Nanobody substitutions against an Activator of Hsp90 ATPase homologue

The target is a Streptomycetaceae Activator of Hsp90 ATPase homologue 1/2-like C-terminal domain-containing protein, or one domain of it: MDTVTLERRIAARPETVFGFLDDREKWLSWMGADGSFSFEPGGSYRTRVTGQSVASGRFITVDPHRRVVFSWGWESGPLLVPPGSSTIEITLAPTPEGTLLRLIHSGLPSTEACEAHAESWQHYVDRLATRAEGGDPGPDPWLRDGPENGRDPSAG

The starting binder is a 119-residue nanobody (VHH): DVQLVESGGGLVQAGGSLRLSCAASGFTFGDYVTYWGRQAPGKGREWVSGISGSGGTTAYASSVKGRFTISRDNAKNTLYLQMNNLKPEDTALYYCARGNVGRLGFAYWGQGTQVTVSS

Predicted starting complex, target first:
């Protein structure tokens, strides 16, 4: 397994959902504590997703209201997914009830990396959906306890 | 204190259906991603399907997409897997698991329920 695929129905229009993918403050409202983003093809991004875990990459495609593609990797950690080594594609298809979001994360090096990222994206896409629907998912517990690409279970 | 108890496995003919259940206790069920995995004899574990804490976001391995449906009932602390159009290749010990907040190597999982698909 080298690919994670997930789907989420969101009760908001694609234009509204996309606003959380092309604006720094809106992006950080569902994923990450801080970051910088150039939301354009070739533009770089760097975000502190949890307290110490930093992801970075660059945007490849930014097709407003429809699709964003960006590379993804972690600047450190045990998963060995360095920046530029994997790719995320998010597509937004209109539905009668709003949007069908599909996320594909490809180029992951192992089954274990896929399992961790499948769990992570399910968590973050759930938060994205809540924000896009006008709700508040509350504080992200992963900001204090989330992975630096894995947590030492004996820390203490 | 974390417990996950699978049920609903059994022997079924190819093309048939089964519904697996997983009763969860010892944690706030709706706060966690949960998933089904499986392990056939002599093979490594295979991730099958996952579902977000709210139930709104689902993911499937390509080998089961379109045939299996994951769901959850947070009021009953129960995770489900509806398996349709079963194939002999689906024969495995199926287990449910609570995610480990994206961390490697650590999930809580049950002892599993055996599914055997005969031709």
């Amino acid at each position: 397994m080298d690919t994670v695929t997930l789907e989420r129905r969101i009760a908001a229009r694609p234009e509204t959902v996309f606003g959380f993918l092309d604006d720094r403050e809106k992006w950080l409202s569902w994923m990450g504590a801080d970051g910088s983003f150039s939301f354009e093809p070739g533009g770089s991004y760097r975000t502190r997703v949890t307290g110490q875990s930093v992801a970075s990459g660059r945007f490849i495609t930014v097709d407003p209201h429809r699709r964003v593609v960006f590379s993804w990797g972690w600047e450190s950690g045990p998963l060995l997914v360095p920046p530029g080594s994997s790719t995320i594609e998010i597509t937004l298809a209109p539905t009668p009830e709003g949007t069908l979001l599909r996320l594909i994360h490809s180029g992951l090096p192992s089954t274990e990396a896929c399992e961790a990222h499948a769990e992570s994206w399910q968590h973050y896409v759930d938060r994205l959906a809540t924000r896009a629907e006008g709700g508040d998912p509350g504080p992200d517990p992963w900001l204090r306890d989330g992975p630096e690409n894995g947590r030492d279970p004996s820390a203490g | 204190d974390v417990q996950l108890v699978e049920s609903g496995g059994g022997l079924v003919q190819a093309g048939g259906s089964l519904r697996l259940s997983c009763a969860a206790s010892g944690f706030t069920f709706g706060d966690y991603v949960t998933y089904w995995g499986r392990q056939a004899p002599g093979k490594g574990r295979e991730w099958v399907s996952g579902i977000s804490g709210s139930g709104g976001t689902t993911a499937y391995a390509s080998s089961v997409k379109g045939r299996f449906t994951i769901s959850r009932d947070n009021a009953k602390n129960t995770l489900y897997l509806q398996m349709n159009n079963l194939k002999p290749e689906d024969t495995a010990l199926y287990y449910c698991a609570r995610g480990n907040v994206g961390r490697l190597g650590f999930a809580y999982w049950g002892q599993g329920t055996q599914v055997t698909v005969s031709s």

All structures and binding outcomes here come from computation, and none from experiment. Numbering runs sequentially along each chain rather than by an antibody scheme.

The site spans an acidic helix of the target, bearing Glu115, Glu119, Gln122 and Asp126, and a nearby strand around Leu6 to Arg8. The binder's CDR2 meets Gln122, Asp126 and the strand, while its CDR3 backbone hydrogen bonds to Glu119. In the binder's framework, Trp47 rests against the helix, and Arg45 and Lys65 form salt bridges with target Glu115 and Glu7, respectively. Each design is built on and compared with the template, the best design so far, initially the starting binder.

T57Y is predicted to be unfavorable against this target. Binder Thr57, in CDR2, nestles among target Leu6, Arg8, Gln122 and Val125 and hydrogen bonds to Asp126. The tyrosine variant cannot be placed reliably, probably because the ring is too large for a space that suits a short, hydroxyl-bearing side chain. Thr57 stays.

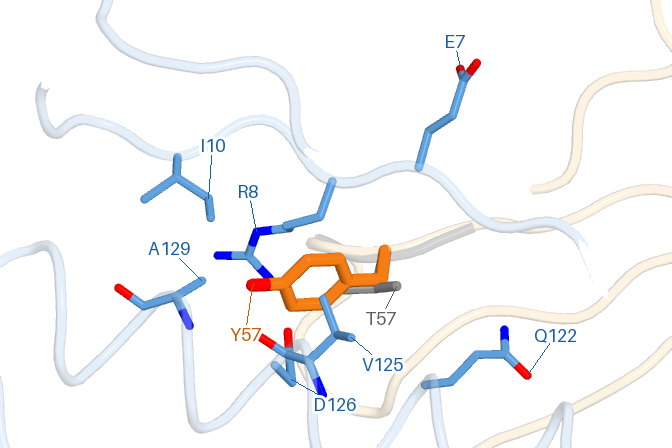
T57Y laid onto the template's pose, with the old side chain gray, the new one orange, and target residues including Arg8, Val125 and Asp126 blue. Dashes in these pictures mark polar contacts in a single prediction; the text counts only contacts that most of the models share.

Predicted binding strength for the G102V/L104M variant is lower than for the template. In the binder's CDR3, Gly102 makes a backbone hydrogen bond to target Glu119, and Leu104 lies against target Pro78, Leu79 and Glu112. The variant has no dependable binding mode. Branched valine may strain the loop, or methionine may fit less snugly, but the effects cannot be separated. Neither is kept.

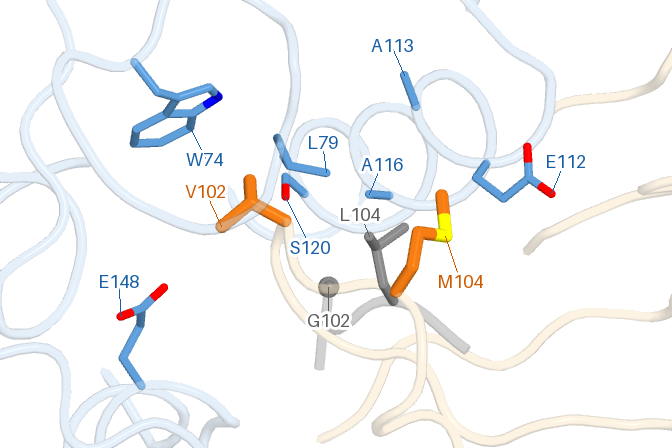
G102V/L104M with target Trp74, Leu79, Glu112 and Ala116.

G99L seems, in the model, to hurt binding. Binder Gly99, in CDR3, only grazes target Glu119, yet with leucine the whole complex becomes uncertain. The loop may need glycine's small size or backbone freedom here, and the template retains it.

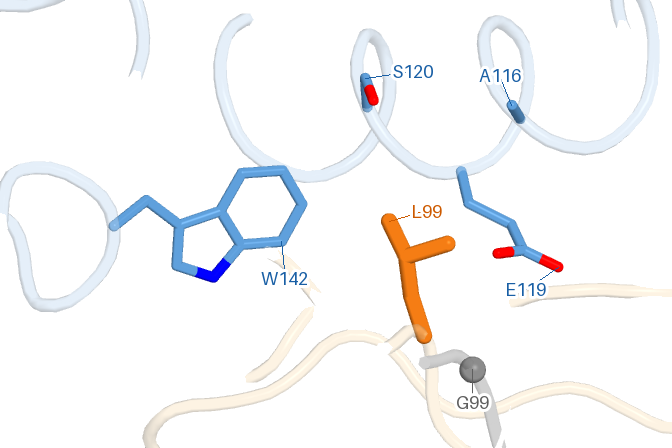
G99L with target Ala116, Glu119, Ser120 and Trp142.

N100V is predicted to be about neutral for binding. The backbone of binder Asn100 hydrogen bonds to target Glu119, which valine only brushes. Binder Val101 and Gly102 also lose their bonds to Glu119, and binder Thr57 its bond to target Asp126. In possible compensation, the binder's Gly99 backbone bonds to Glu119 and its Val33 meets target His123. The template is unchanged.

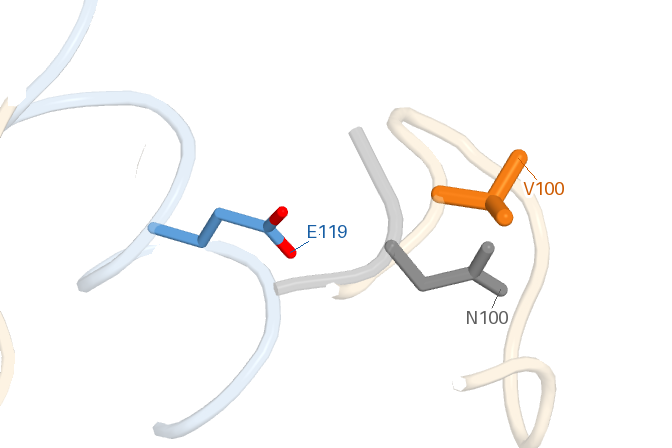
N100V with target Glu119.

Here is what S52N does to this binder: it lowers the predicted affinity. Binder Ser52, in CDR2, sits against target Gln122 and Asp126 and hydrogen bonds to the latter. Asparagine leaves the binder's placement in doubt, which suggests that a longer polar group cannot simply replace this hydroxyl. Ser52 stays.

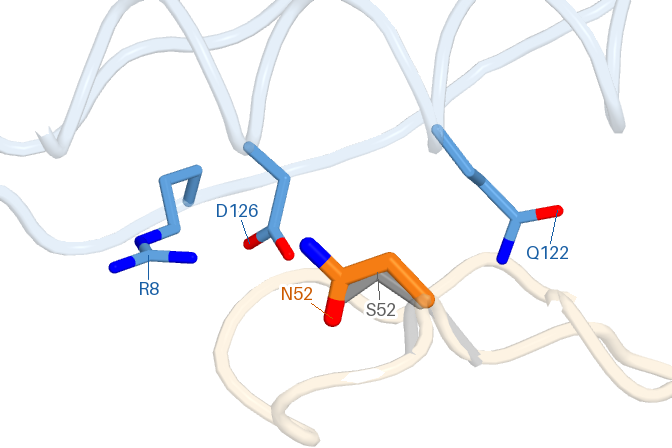
S52N laid onto the template's pose, with target Arg8, Gln122 and Asp126.

For G56R, the computed result is weaker binding to the target. Binder Gly56, in CDR2, lightly touches target Glu7, Arg8, Arg9 and Asp126. No trustworthy complex emerges with arginine, whose charge may be repelled by the two target arginines. The substitution is dropped.

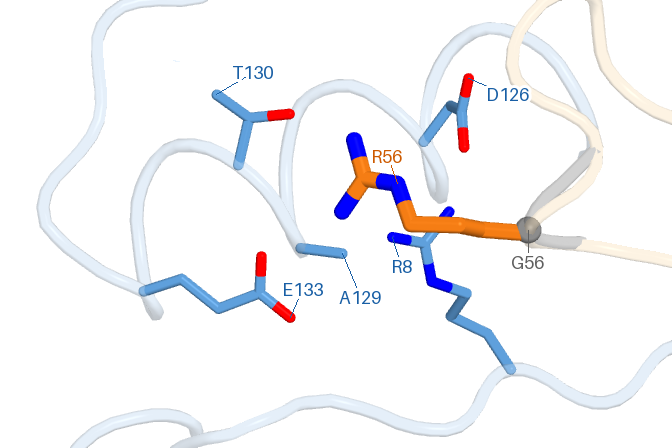
G56R laid onto the template's pose, with target Arg8, Asp126 and Glu133.

Against this target, V101W is modelled as unfavorable. Binder Val101, in CDR3, contacts target Trp142 and bonds through its backbone to target Glu119. Tryptophan offers more nonpolar surface, but the variant finds no convincing orientation, perhaps because the indole crowds the loop away from Glu119. It is not kept.

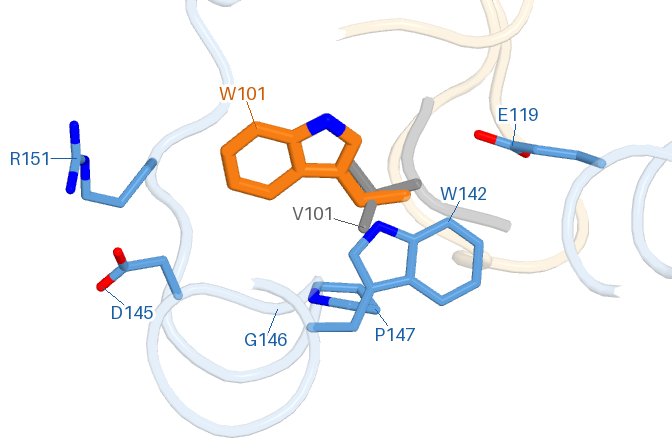
V101W with target Glu119, Trp142 and Pro147.

Modelled binding strength for the V33E variant seems lower than for the template. Binder Val33, in CDR1, leans on target Glu119 and Gln122. The variant's contacts cannot be read with confidence, but repulsion between the new carboxylate and Glu119 is a likely cause. Val33 stays.

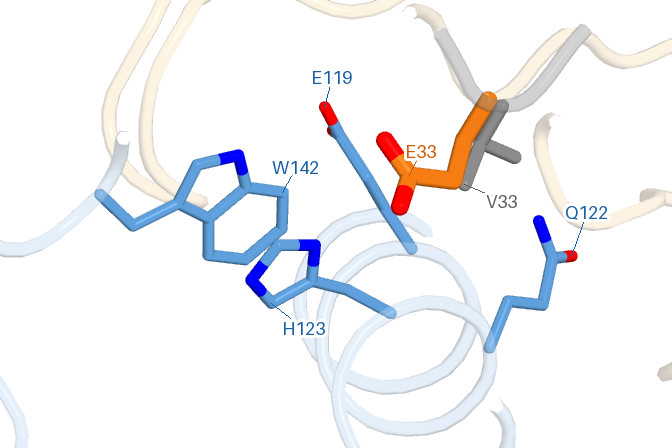
V33E with target Glu119, Gln122, His123 and Trp142.

G56L/V101G seems to help predicted binding. Where glycine made only glancing contacts, binder Leu56 packs against target Arg8, adding surface without arginine's charge. Binder Gly101 gives up valine's contact with target Trp142 but keeps the backbone bond to Glu119. The pose shifts, and binder Phe106 leaves target Pro153. Either substitution, or both, could account for the gain, and the pair enters the template.

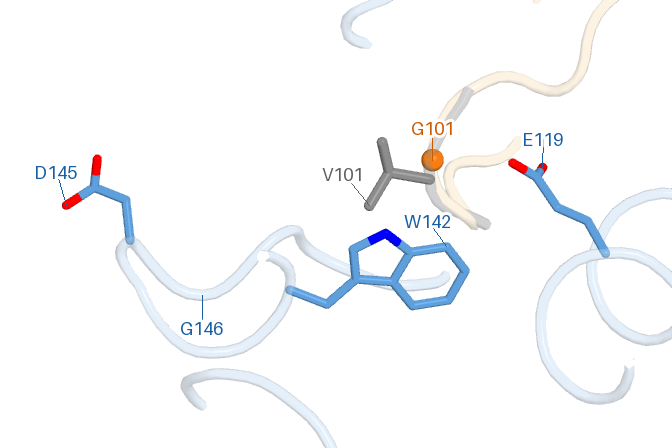
V101G, from G56L/V101G, with target Glu119, Trp142, Asp145 and Gly146.

G105S/Y108T is computed to be roughly neutral for binding. Neither of these binder CDR3 positions holds a steady contact in the template. Afterwards Ser105 just reaches target Glu112 and Thr108 remains unengaged, consistent with both lying outside the core interface. Neither is carried forward.

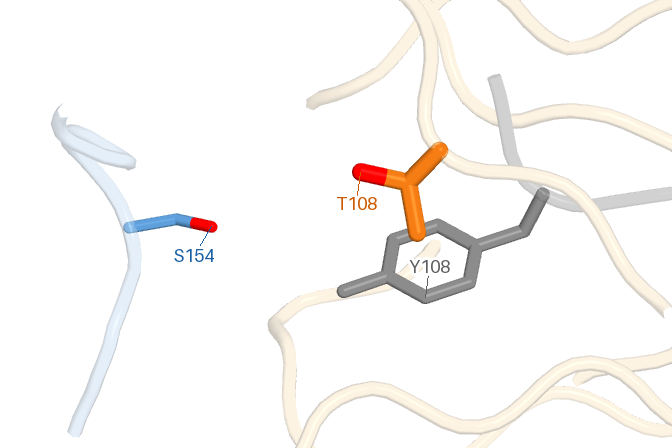
Y108T, from G105S/Y108T, with target Ser154.

What S54N does to this binder is raise its predicted affinity by a large margin. Binder Ser54, in CDR2, hydrogen bonds to target Asp126, whereas asparagine scarcely touches it. Elsewhere, binder Trp47 gains contact with target Cys114, and binder Ser52 stops packing against target Gln122. These changes do not explain so large a gain. Asn54 joins the template.

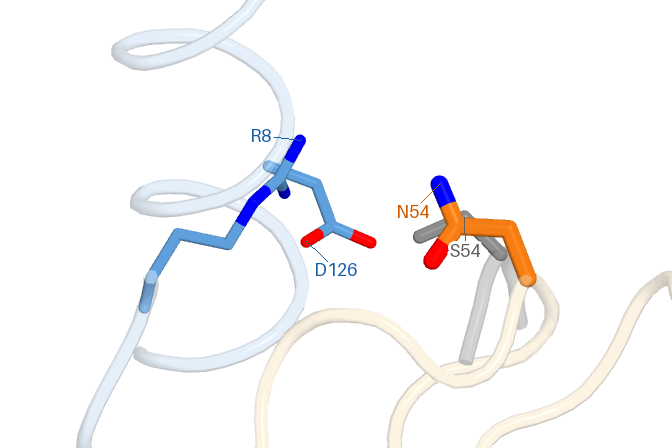
S54N with target Arg8 and Asp126.

For Y35K, computation gives tighter binding to the target. Binder Tyr35, in CDR1, lies against target Glu115. Lysine preserves that contact and adds salt bridges to both Glu115 and Glu119, so charge complementarity with the helix is the likely benefit. A backbone hydrogen bond to target Thr111 also passes from binder Arg45 to Trp47, while Arg45 stops packing there and binder Val33 leaves target Gln122. The template now carries Lys35.

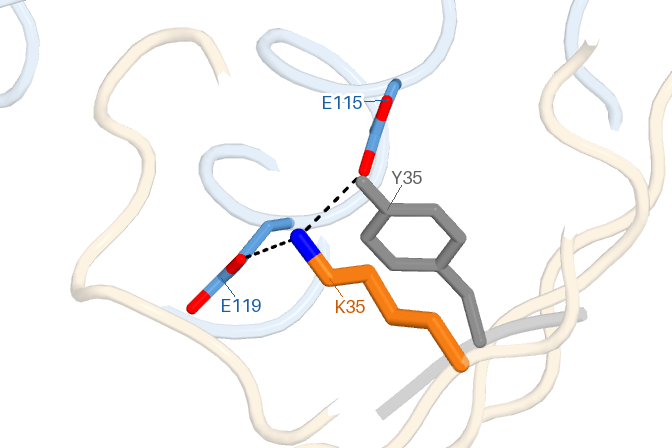
Y35K with target Glu115 and Glu119.

F106L has essentially no predicted effect on binding to the target. Binder Phe106 has no lasting target contact in this template, and neither does leucine. A backbone hydrogen bond appears between binder Gly50 and target Gln122 without evident benefit. Phe106 stays.

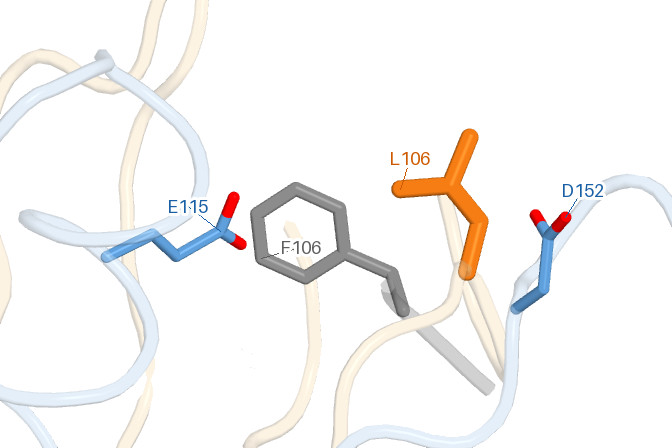
F106L with target Glu115 and Asp152.

Expected binding strength for the K35Y/L104F variant is far lower than for the template. Restoring binder Tyr35 removes the salt bridges to target Glu115 and Glu119 and reverses the accompanying changes at Thr111 and Gln122. Binder Phe104 keeps leucine's contact with target Leu79 but trades Glu112 for Pro78 and Ala116. Given the Y35K result, losing lysine probably explains part of the drop; phenylalanine may add to it but is not tested alone. Both are discarded.

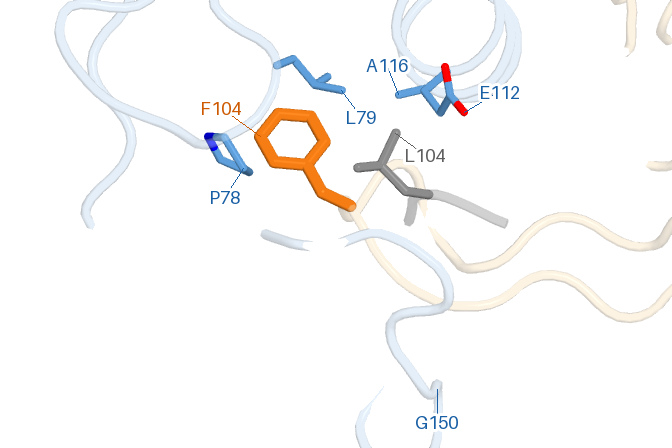
L104F, from K35Y/L104F, with target Pro78, Leu79, Glu112 and Ala116.

G102N/F106R seems not to matter much for predicted binding. Binder Asn102 touches target Trp142 but lacks glycine's backbone bond to Glu119, while binder Arg106, at a previously idle position, forms a salt bridge with target Glu115. The binder's Gly50 gains a backbone bond to target Gln122, and its Arg103 leaves target Pro147. Gains and losses may cancel, and the template stands.

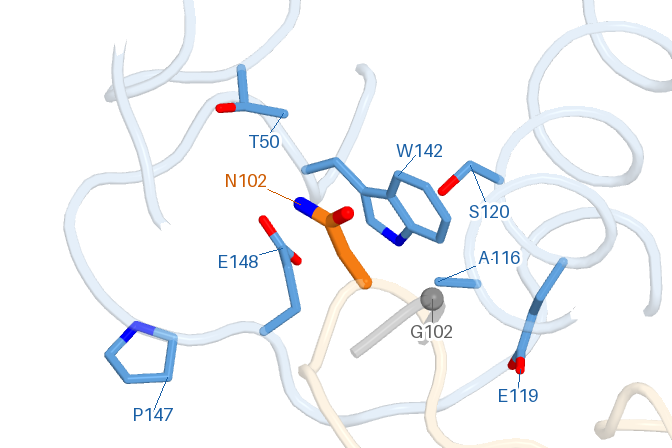
G102N, from G102N/F106R, with target Glu119, Trp142 and Pro147.

G50H is predicted to be unfavorable for binding. Binder Gly50, in CDR2, makes only faint contact with target Gln122, whereas histidine presses against target Ala118, Glu119 and Gln122 and hydrogen bonds to the last. Binder Ser52, Thr57 and Ser62 also gain packing, against target Gln122, Leu6 and Thr3 respectively. However, binder Val33 loses target Glu119, and Thr57 loses its backbone bond to Gln122. The ring may disturb a fit that is worth more than the added contacts. Gly50 stays.

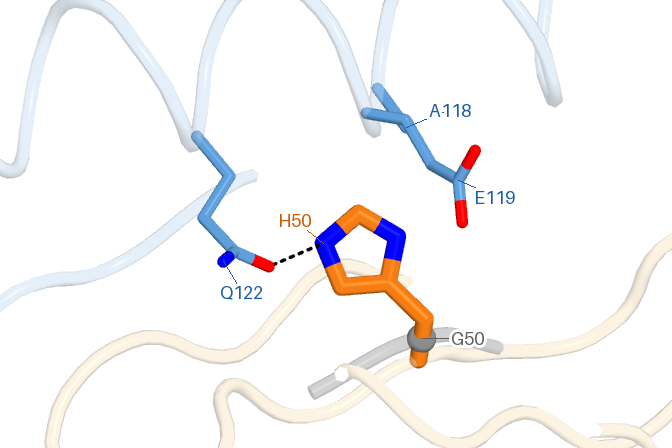
G50H with target Ala118, Glu119 and Gln122.

The best design overall is Y35K/S54N/G56L/V101G, predicted to bind far better than the starting binder and with a confidently modelled interface: DVQLVESGGGLVQAGGSLRLSCAASGFTFGDYVTKWGRQAPGKGREWVSGISGNGLTTAYASSVKGRFTISRDNAKNTLYLQMNNLKPEDTALYYCARGNGGRLGFAYWGQGTQVTVSS

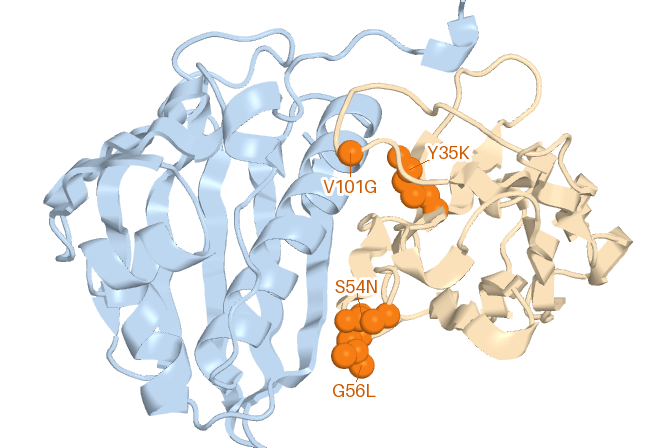
The final complex, with the target pale blue, the binder pale orange and the side chains that differ from the start as orange spheres.

The predictions favor a binder that answers the target's acidic helix with positive charge and backbone hydrogen bonds. Binder Lys35 bridges target Glu115 and Glu119, binder Arg45 also pairs with Glu115, and the CDR3 backbone at 100 to 102 holds Glu119. Along the target's strand, binder Thr58, Tyr60 and Ser62 pair backbone to backbone with Glu7, Thr5 and Thr3, and binder Lys65 adds a salt bridge to Glu7. The binder's Trp47 and compact Thr57 each span helix and strand, while its Val33 and Leu104 supply nonpolar packing.

Within the binder's loops, the predictions favor serine at 52, asparagine at 54 for reasons the contacts leave unclear, and leucine at 56 together with glycine at 101. They disfavor an acid at 33, arginine at 56, and the larger side chains tried at 50, 52, 57, 99 and 101. Both designs that replace Leu104 fare worse, though each carries another substitution. The changes tried at 100, 105, 106 and 108 are tolerated without gain. Overall, the predictions reward matching the helix's charge and leaving the binder's close-fitting residues small.